The starting design is a 124-residue nanobody that sits against a virion structural protein from Caudoviricetes, using its CDR3 loop and the framework surface beside it. All structures and binding effects described here are computed predictions, not experimental measurements.

Target: MKYVMFKKVHKELTQYVPIVFPNIIVHADMAKAMLAGPLAGFVVHSAGEVSPLDMKPHGESSTLNVKADLPDDERRLLMNDYGAMYE

Starting design: EVQLVESGGGVVQPGRSLRLSCAASGFTFSDYPMHWVRQAPGKGLEWIGNILTSGLTRYNPSLKSLVTISRDDSTNTLYLQMNSLRAEDTAIYYCARSLLPFVRFYIYFGLGSWGKGTLVTVSS

Numbering runs sequentially along each chain, with no antibody scheme. In the framework, Leu45 rests on target Ile25, Asp29, Met30 and Ala33, and Trp47 on target Met34, Gly37 and Pro38. Trp114 covers target Phe21, Pro22, Ile25 and Met30 and, like Leu111 of CDR3, hydrogen-bonds to the backbone of target Val20. Binder Leu99, Leu100 and Tyr108 gather around target Pro18 and Asn80. Mutations carry forward only when a variant improves on the best design so far.

Y106I+G112M changes two CDR3 residues: Tyr106 grazes target Tyr82 and Gly83, and Gly112 grazes target Met1 and Val20. The pair is predicted to weaken binding. The variant cannot be placed reliably, but methionine may crowd the spot beside binder Leu111, where the two backbones meet.

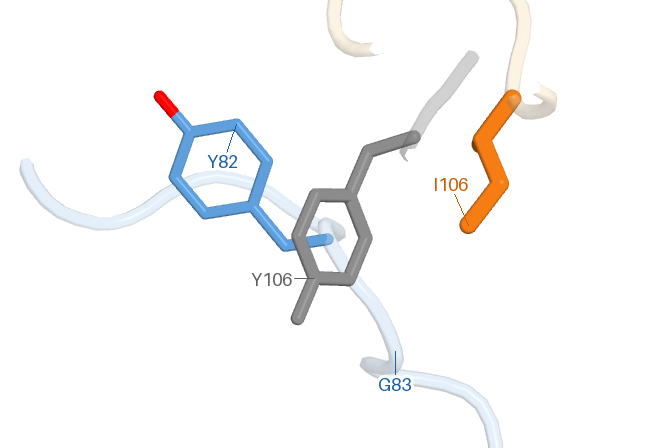
Y106I overlaid on the earlier pose near target Tyr82 and Gly83, with the old side chain gray, the new one orange and target residues blue. Each close-up shows one of several predicted models, with close polar atoms joined by dashes; some don't hold up in repeat predictions, and the text doesn't count them.

F109E+G110S alters CDR3 residues that lightly touch the target strand from Val17 to Ile19. With both in place, the binder appears to roughly match the best design so far in predicted binding. Glu109 and Ser110 still only skim that strand, so there may have been little packing to lose.

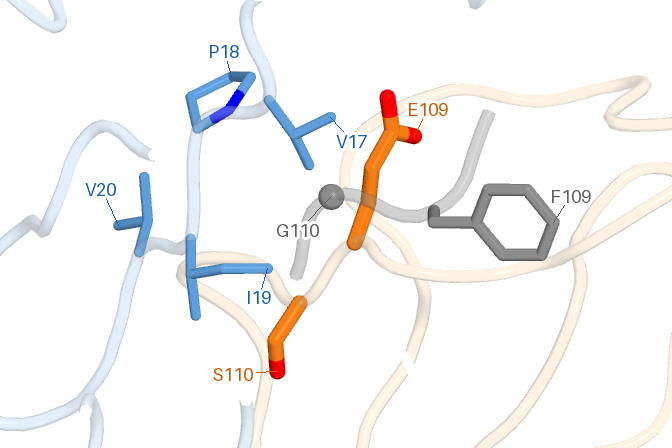
F109E+G110S beside target Val17, Pro18, Ile19 and Val20.

L100E+L111V replaces Leu100, which lies against target Asn80, and Leu111, which rests on target Ile19 while its backbone pairs with Val20. This likely disfavors complex formation in the model. No dependable pose emerges, leaving both the added charge and the shorter side chain at 111 as possible causes.

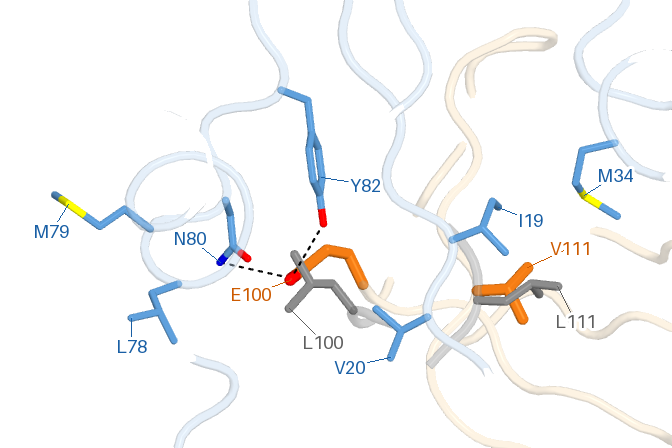
L100E+L111V with target Ile19, Val20, Met34 and Asn80.

Y108K+L111V combines the same shortening over target Ile19 with replacement of Tyr108, which leans on target Pro18 and Asn80. Predicted binding weakens sharply. The new contacts are uncertain, but since this variant and the previous one share L111V, lysine at 108 seems costlier than glutamate at 100, perhaps because a charged chain replaces a broad ring poorly.

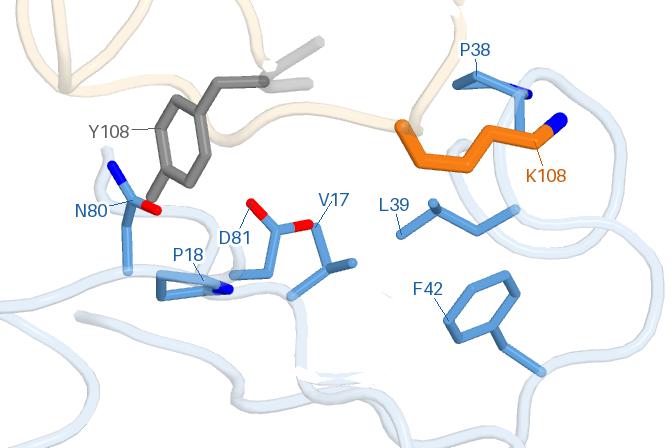
Y108K overlaid on the earlier pose among target Pro18, Pro38, Leu39 and Asn80.

R58F+G112V changes CDR2 Arg58, at the edge of target Pro38, and Gly112, near target Met1 and Val20. The modelled binder appears to fall far short of the best design so far. It has no reliable pose. Branched valine may not fit so close to the target strand, though R58F could also contribute.

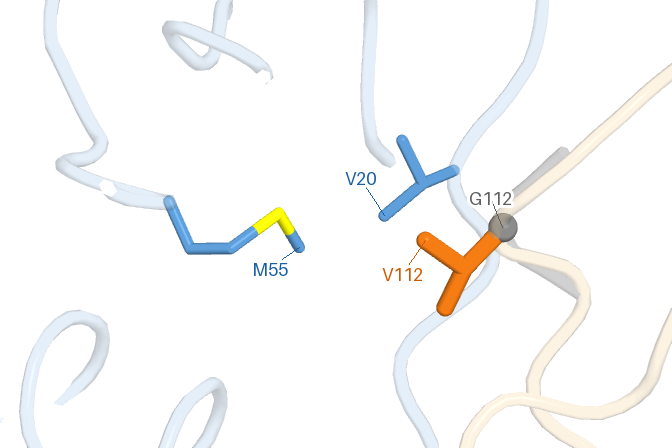
G112V near target Val20 and Met55.

L56R+I107T replaces Leu56 in CDR2 and Ile107 in CDR3, neither of which keeps a steady hold on the target. The prediction is that this favors complex formation, and the variant becomes the best design so far. Thr107 just reaches target Tyr86 and Arg56 makes no lasting contact, so these contacts do not explain the gain. In this design, binder Tyr108 lies on target Pro38, Leu39 and Phe42, and Leu111 has a backbone hydrogen bond with target Pro18.

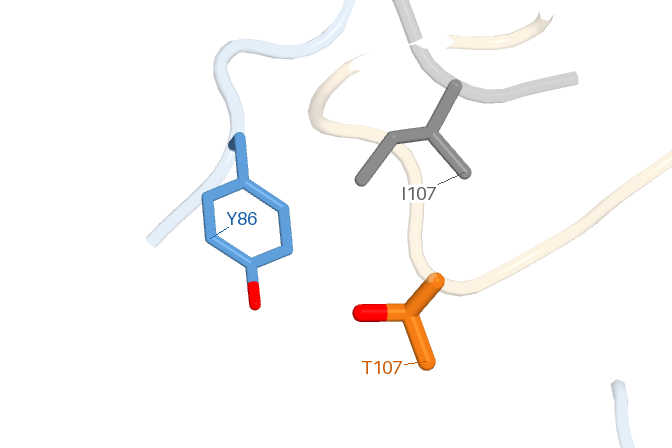
I107T near target Tyr86, with the old binder overlaid on the new pose.

L99I+G110V changes Leu99, which sits on target Pro18, and Gly110, which skims target Val17 to Ile19. The pair greatly weakens computed binding. No pose can be trusted, but both new side chains branch next to the backbone and may distort CDR3 where it meets the strand.

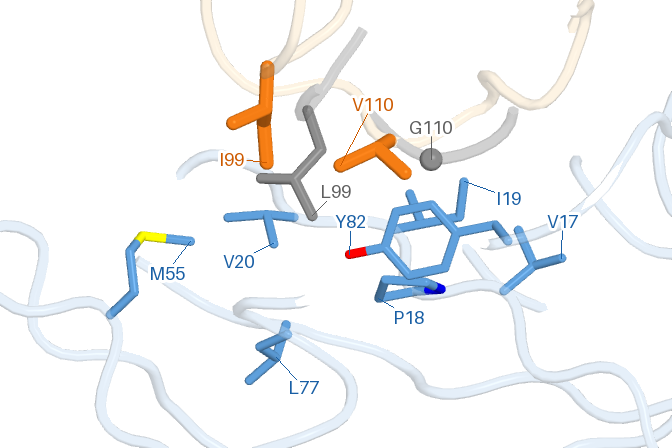
L99I+G110V with target Val17, Pro18, Ile19 and Leu77.

Y108L+G112D removes the ring lying on target Pro38, Leu39 and Phe42 and replaces the glycine beside target Met1 and Val20. With these in place, the binder is expected to underperform the best design so far by a wide margin. Its placement is unresolved. Leucine may cover too little surface, and aspartate may be costly to bury against a valine.

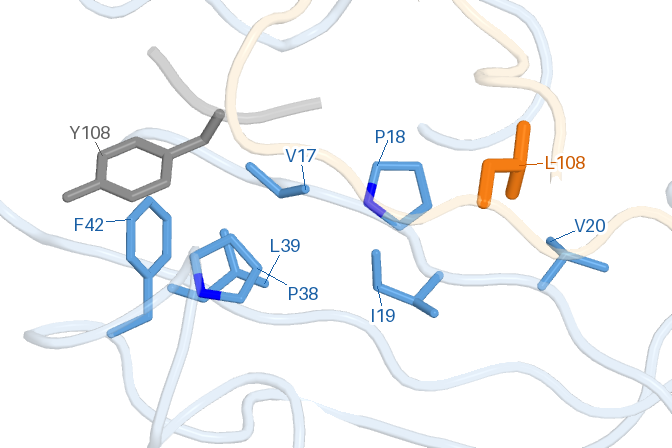
Y108L overlaid on the earlier pose near target Pro38, Leu39 and Phe42.

L99G+Y108A trims the side chains resting on target Pro18 and on the Pro38, Leu39 and Phe42 patch. In the model, this strongly disfavors complex formation. The pose shifts, with Gly99 only brushing target Asp81 and Ala108 brushing target Val17 and Asn80. Binder Leu45 gains target Asp29, but Leu111 loses its backbone bond to target Pro18, suggesting that the larger side chains help hold the loop in register.

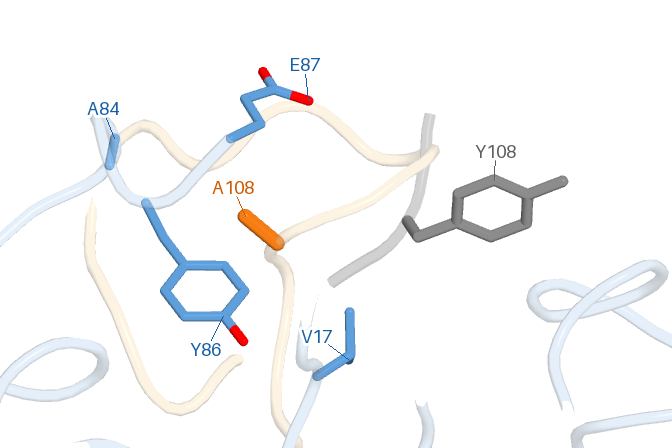
Y108A near target Val17, Ala84 and Tyr86, with the old binder overlaid on the new pose.

L100M+F109T changes Leu100, now against target Asn80 and Tyr82, and Phe109, loosely touching target Val17 and Ile19. The pair weakens predicted binding. Met100 keeps the leucine's partners, while Thr109 only grazes target Tyr82. Binder Tyr108 gains target Val17 and Leu111 gains target Met34, but the loss of Leu111's backbone bond to target Pro18 may outweigh both.

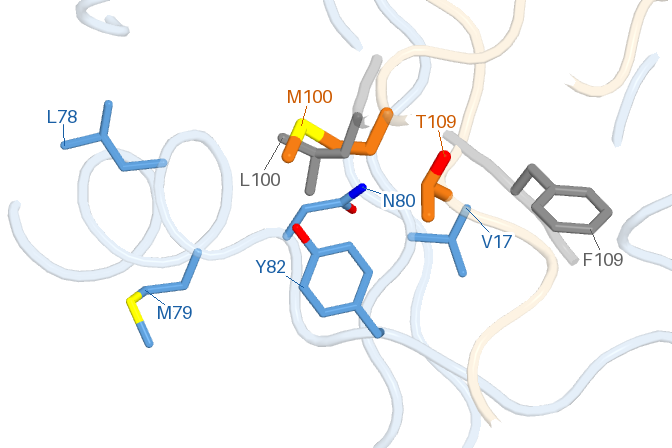
L100M+F109T with target Val17, Asn80 and Tyr82.

L100F+F102G replaces the same leucine on target Asn80 and Tyr82, along with CDR3 Phe102, which has no stable target contact. The modelled binder appears to outbind the best design so far by a large margin, and takes its place. Phe100 spreads across target Leu77, Leu78, Met79 and Asn80, while Gly102 stays off the target. A ring plausibly suits this largely hydrophobic helix end, although glycine may also help the loop turn.

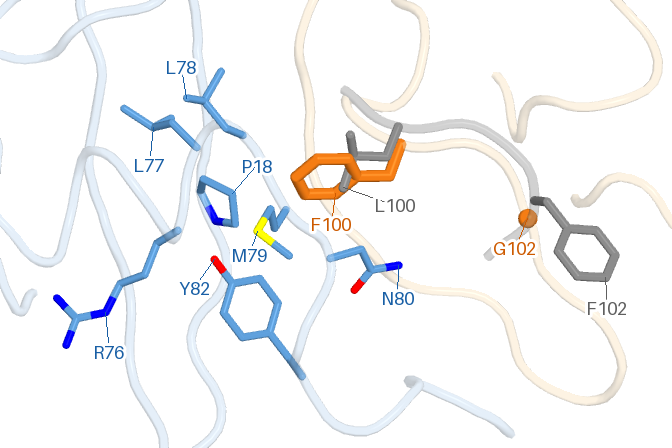
L100F+F102G with target Pro18 and Arg76 through Asn80.

F100Q+Y106V exchanges that ring on target Leu77 to Asn80 for an amide and shortens Tyr106, now on target Ala84. This likely disfavors formation of the modelled complex. Val106 keeps its partner and several other contacts rearrange, but Gln100 settles on target Asn80 and Tyr82. Leaving the hydrophobic helix end is the probable cost.

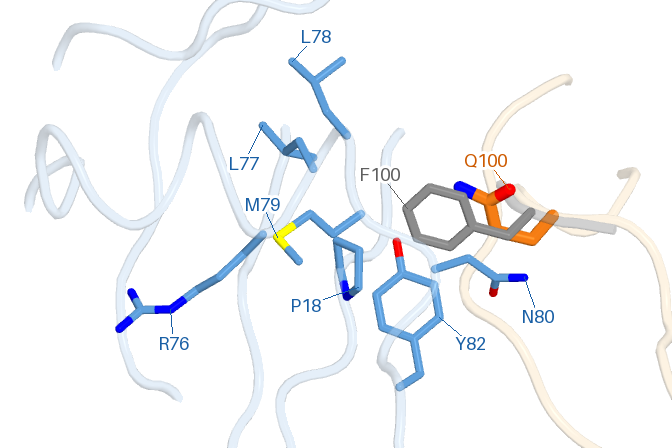
F100Q with target Leu77, Leu78, Met79, Asn80 and Tyr82.

L99A+Y108V shrinks Leu99, currently on target Pro18 and Leu77, and Tyr108, which now contacts target Val17 and Asn80 and hydrogen-bonds to the backbone of target Tyr16. Computed binding weakens greatly. No reliable pose results, and the smaller side chains probably leave too little to support CDR3 against the strand.

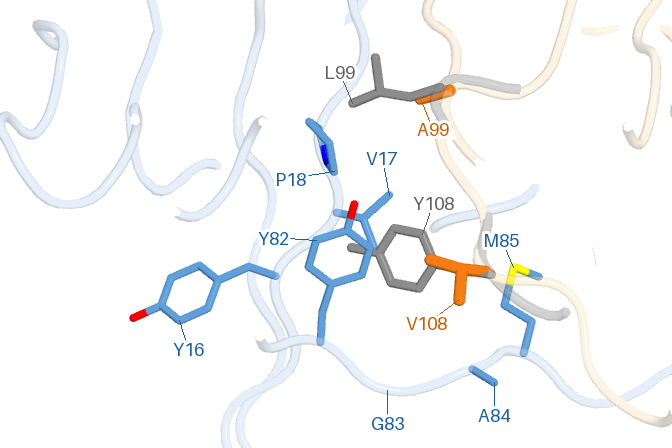
L99A+Y108V with target Tyr16, Val17 and Pro18.

P101N+T107P changes CDR3 Pro101, which grazes target Asn80, and Thr107, whose backbone now pairs with that of target Met85. The binder appears about level with the best design so far in predicted binding, so neither mutation is kept. Neither new residue holds a target contact. Binder Phe100 trades target Leu77 and Leu78 for Pro18, and Tyr108 leaves target Asn80. The contacts do not explain why these losses cost so little.

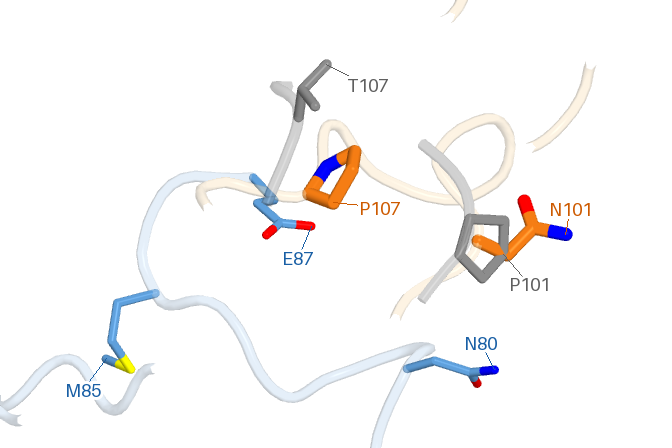
P101N+T107P with target Asn80, Met85 and Glu87.

Y108Q+G112M replaces the tyrosine engaging target Tyr16, Val17 and Asn80 and the glycine near target Met1 and Val20. The pair is predicted to strongly disfavor complex formation. The binder shifts, Gln108 has no steady partner, and Met112 only brushes target Met1, Val20 and Pro22. Other CDR3 residues find new contacts, but Leu111 loses its backbone bond to target Pro18. The missing ring and the added bulk may each unsettle the loop.

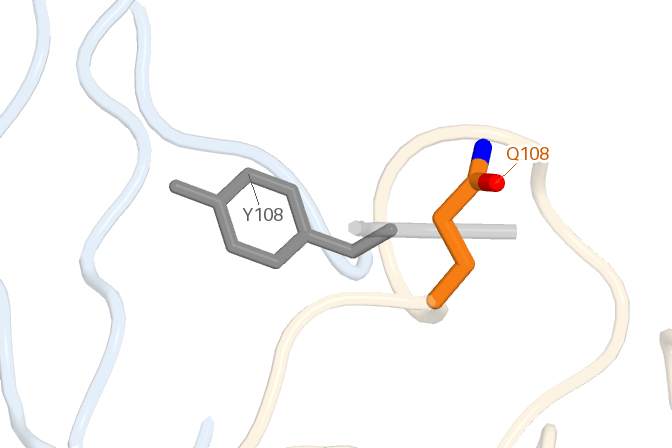
Y108Q with the old binder overlaid on the new pose and no target residue near enough to draw.

Y108F+F109M removes the hydroxyl from that same tyrosine, bonded to target Tyr16, and replaces Phe109, which now covers target Ile19, Pro38, Leu39 and Met85. The pair strengthens predicted binding and is carried forward. Phe108 takes over that hydrophobic patch and also touches target Val17, while Met109 merely grazes target Asn80. Binder Phe100 adds target Pro18, and Leu111 adds target Met34. Without a hydroxyl to satisfy, the ring may bury more readily in the space that residue 109 vacates.

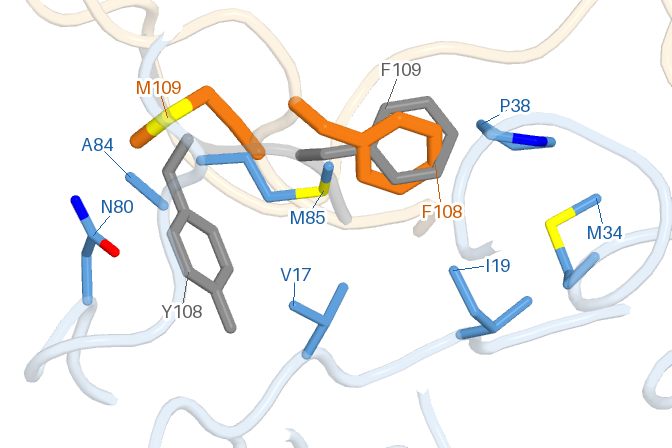
Y108F+F109M with target Val17, Ile19, Pro38, Asn80 and Met85.

The best design overall carries L56R+L100F+F102G+I107T+Y108F+F109M. Its interface is modelled with confidence, and it is predicted to bind far better than the starting design.

Final design: EVQLVESGGGVVQPGRSLRLSCAASGFTFSDYPMHWVRQAPGKGLEWIGNILTSGRTRYNPSLKSLVTISRDDSTNTLYLQMNSLRAEDTAIYYCARSLFPGVRFYTFMGLGSWGKGTLVTVSS

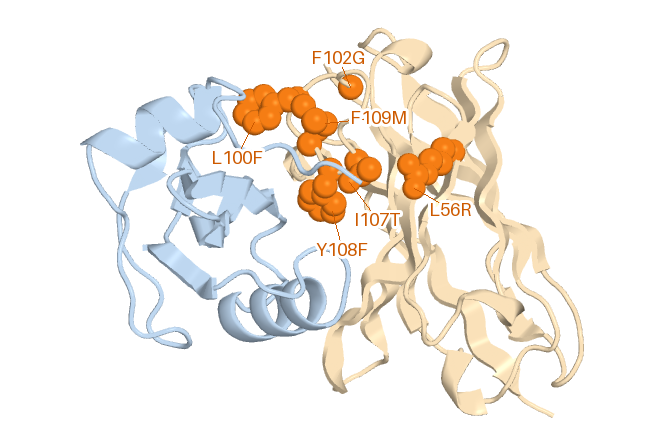
The whole final complex, with the target pale blue, the binder pale orange and side chains that differ from the start as orange spheres.

The predictions favor a binder that pairs its backbone with the target strand at Pro18 and Val20 and surrounds that pairing with hydrophobic side chains. Binder Leu111 and Trp114 supply the hydrogen bonds, while Leu45 and Trp47 cover the target helix around Met30 and Met34 and its adjoining loops. In CDR3, they favor leucine at 99 on target Pro18, phenylalanine at 100 against target Leu77 to Asn80, and an aromatic ring at 108, best as phenylalanine alongside Met109, reaching target Ile19, Pro38, Leu39 and Met85. Binder positions 101, 107 and 109 appear more tolerant.

Because the mutations come in pairs, single-position preferences remain inferences. With that caution, the predictions argue against a nonaromatic residue at 108, a smaller or beta-branched one at 99, a polar one at 100, valine at 110 or 111, and replacing Gly112 with anything bulky or charged.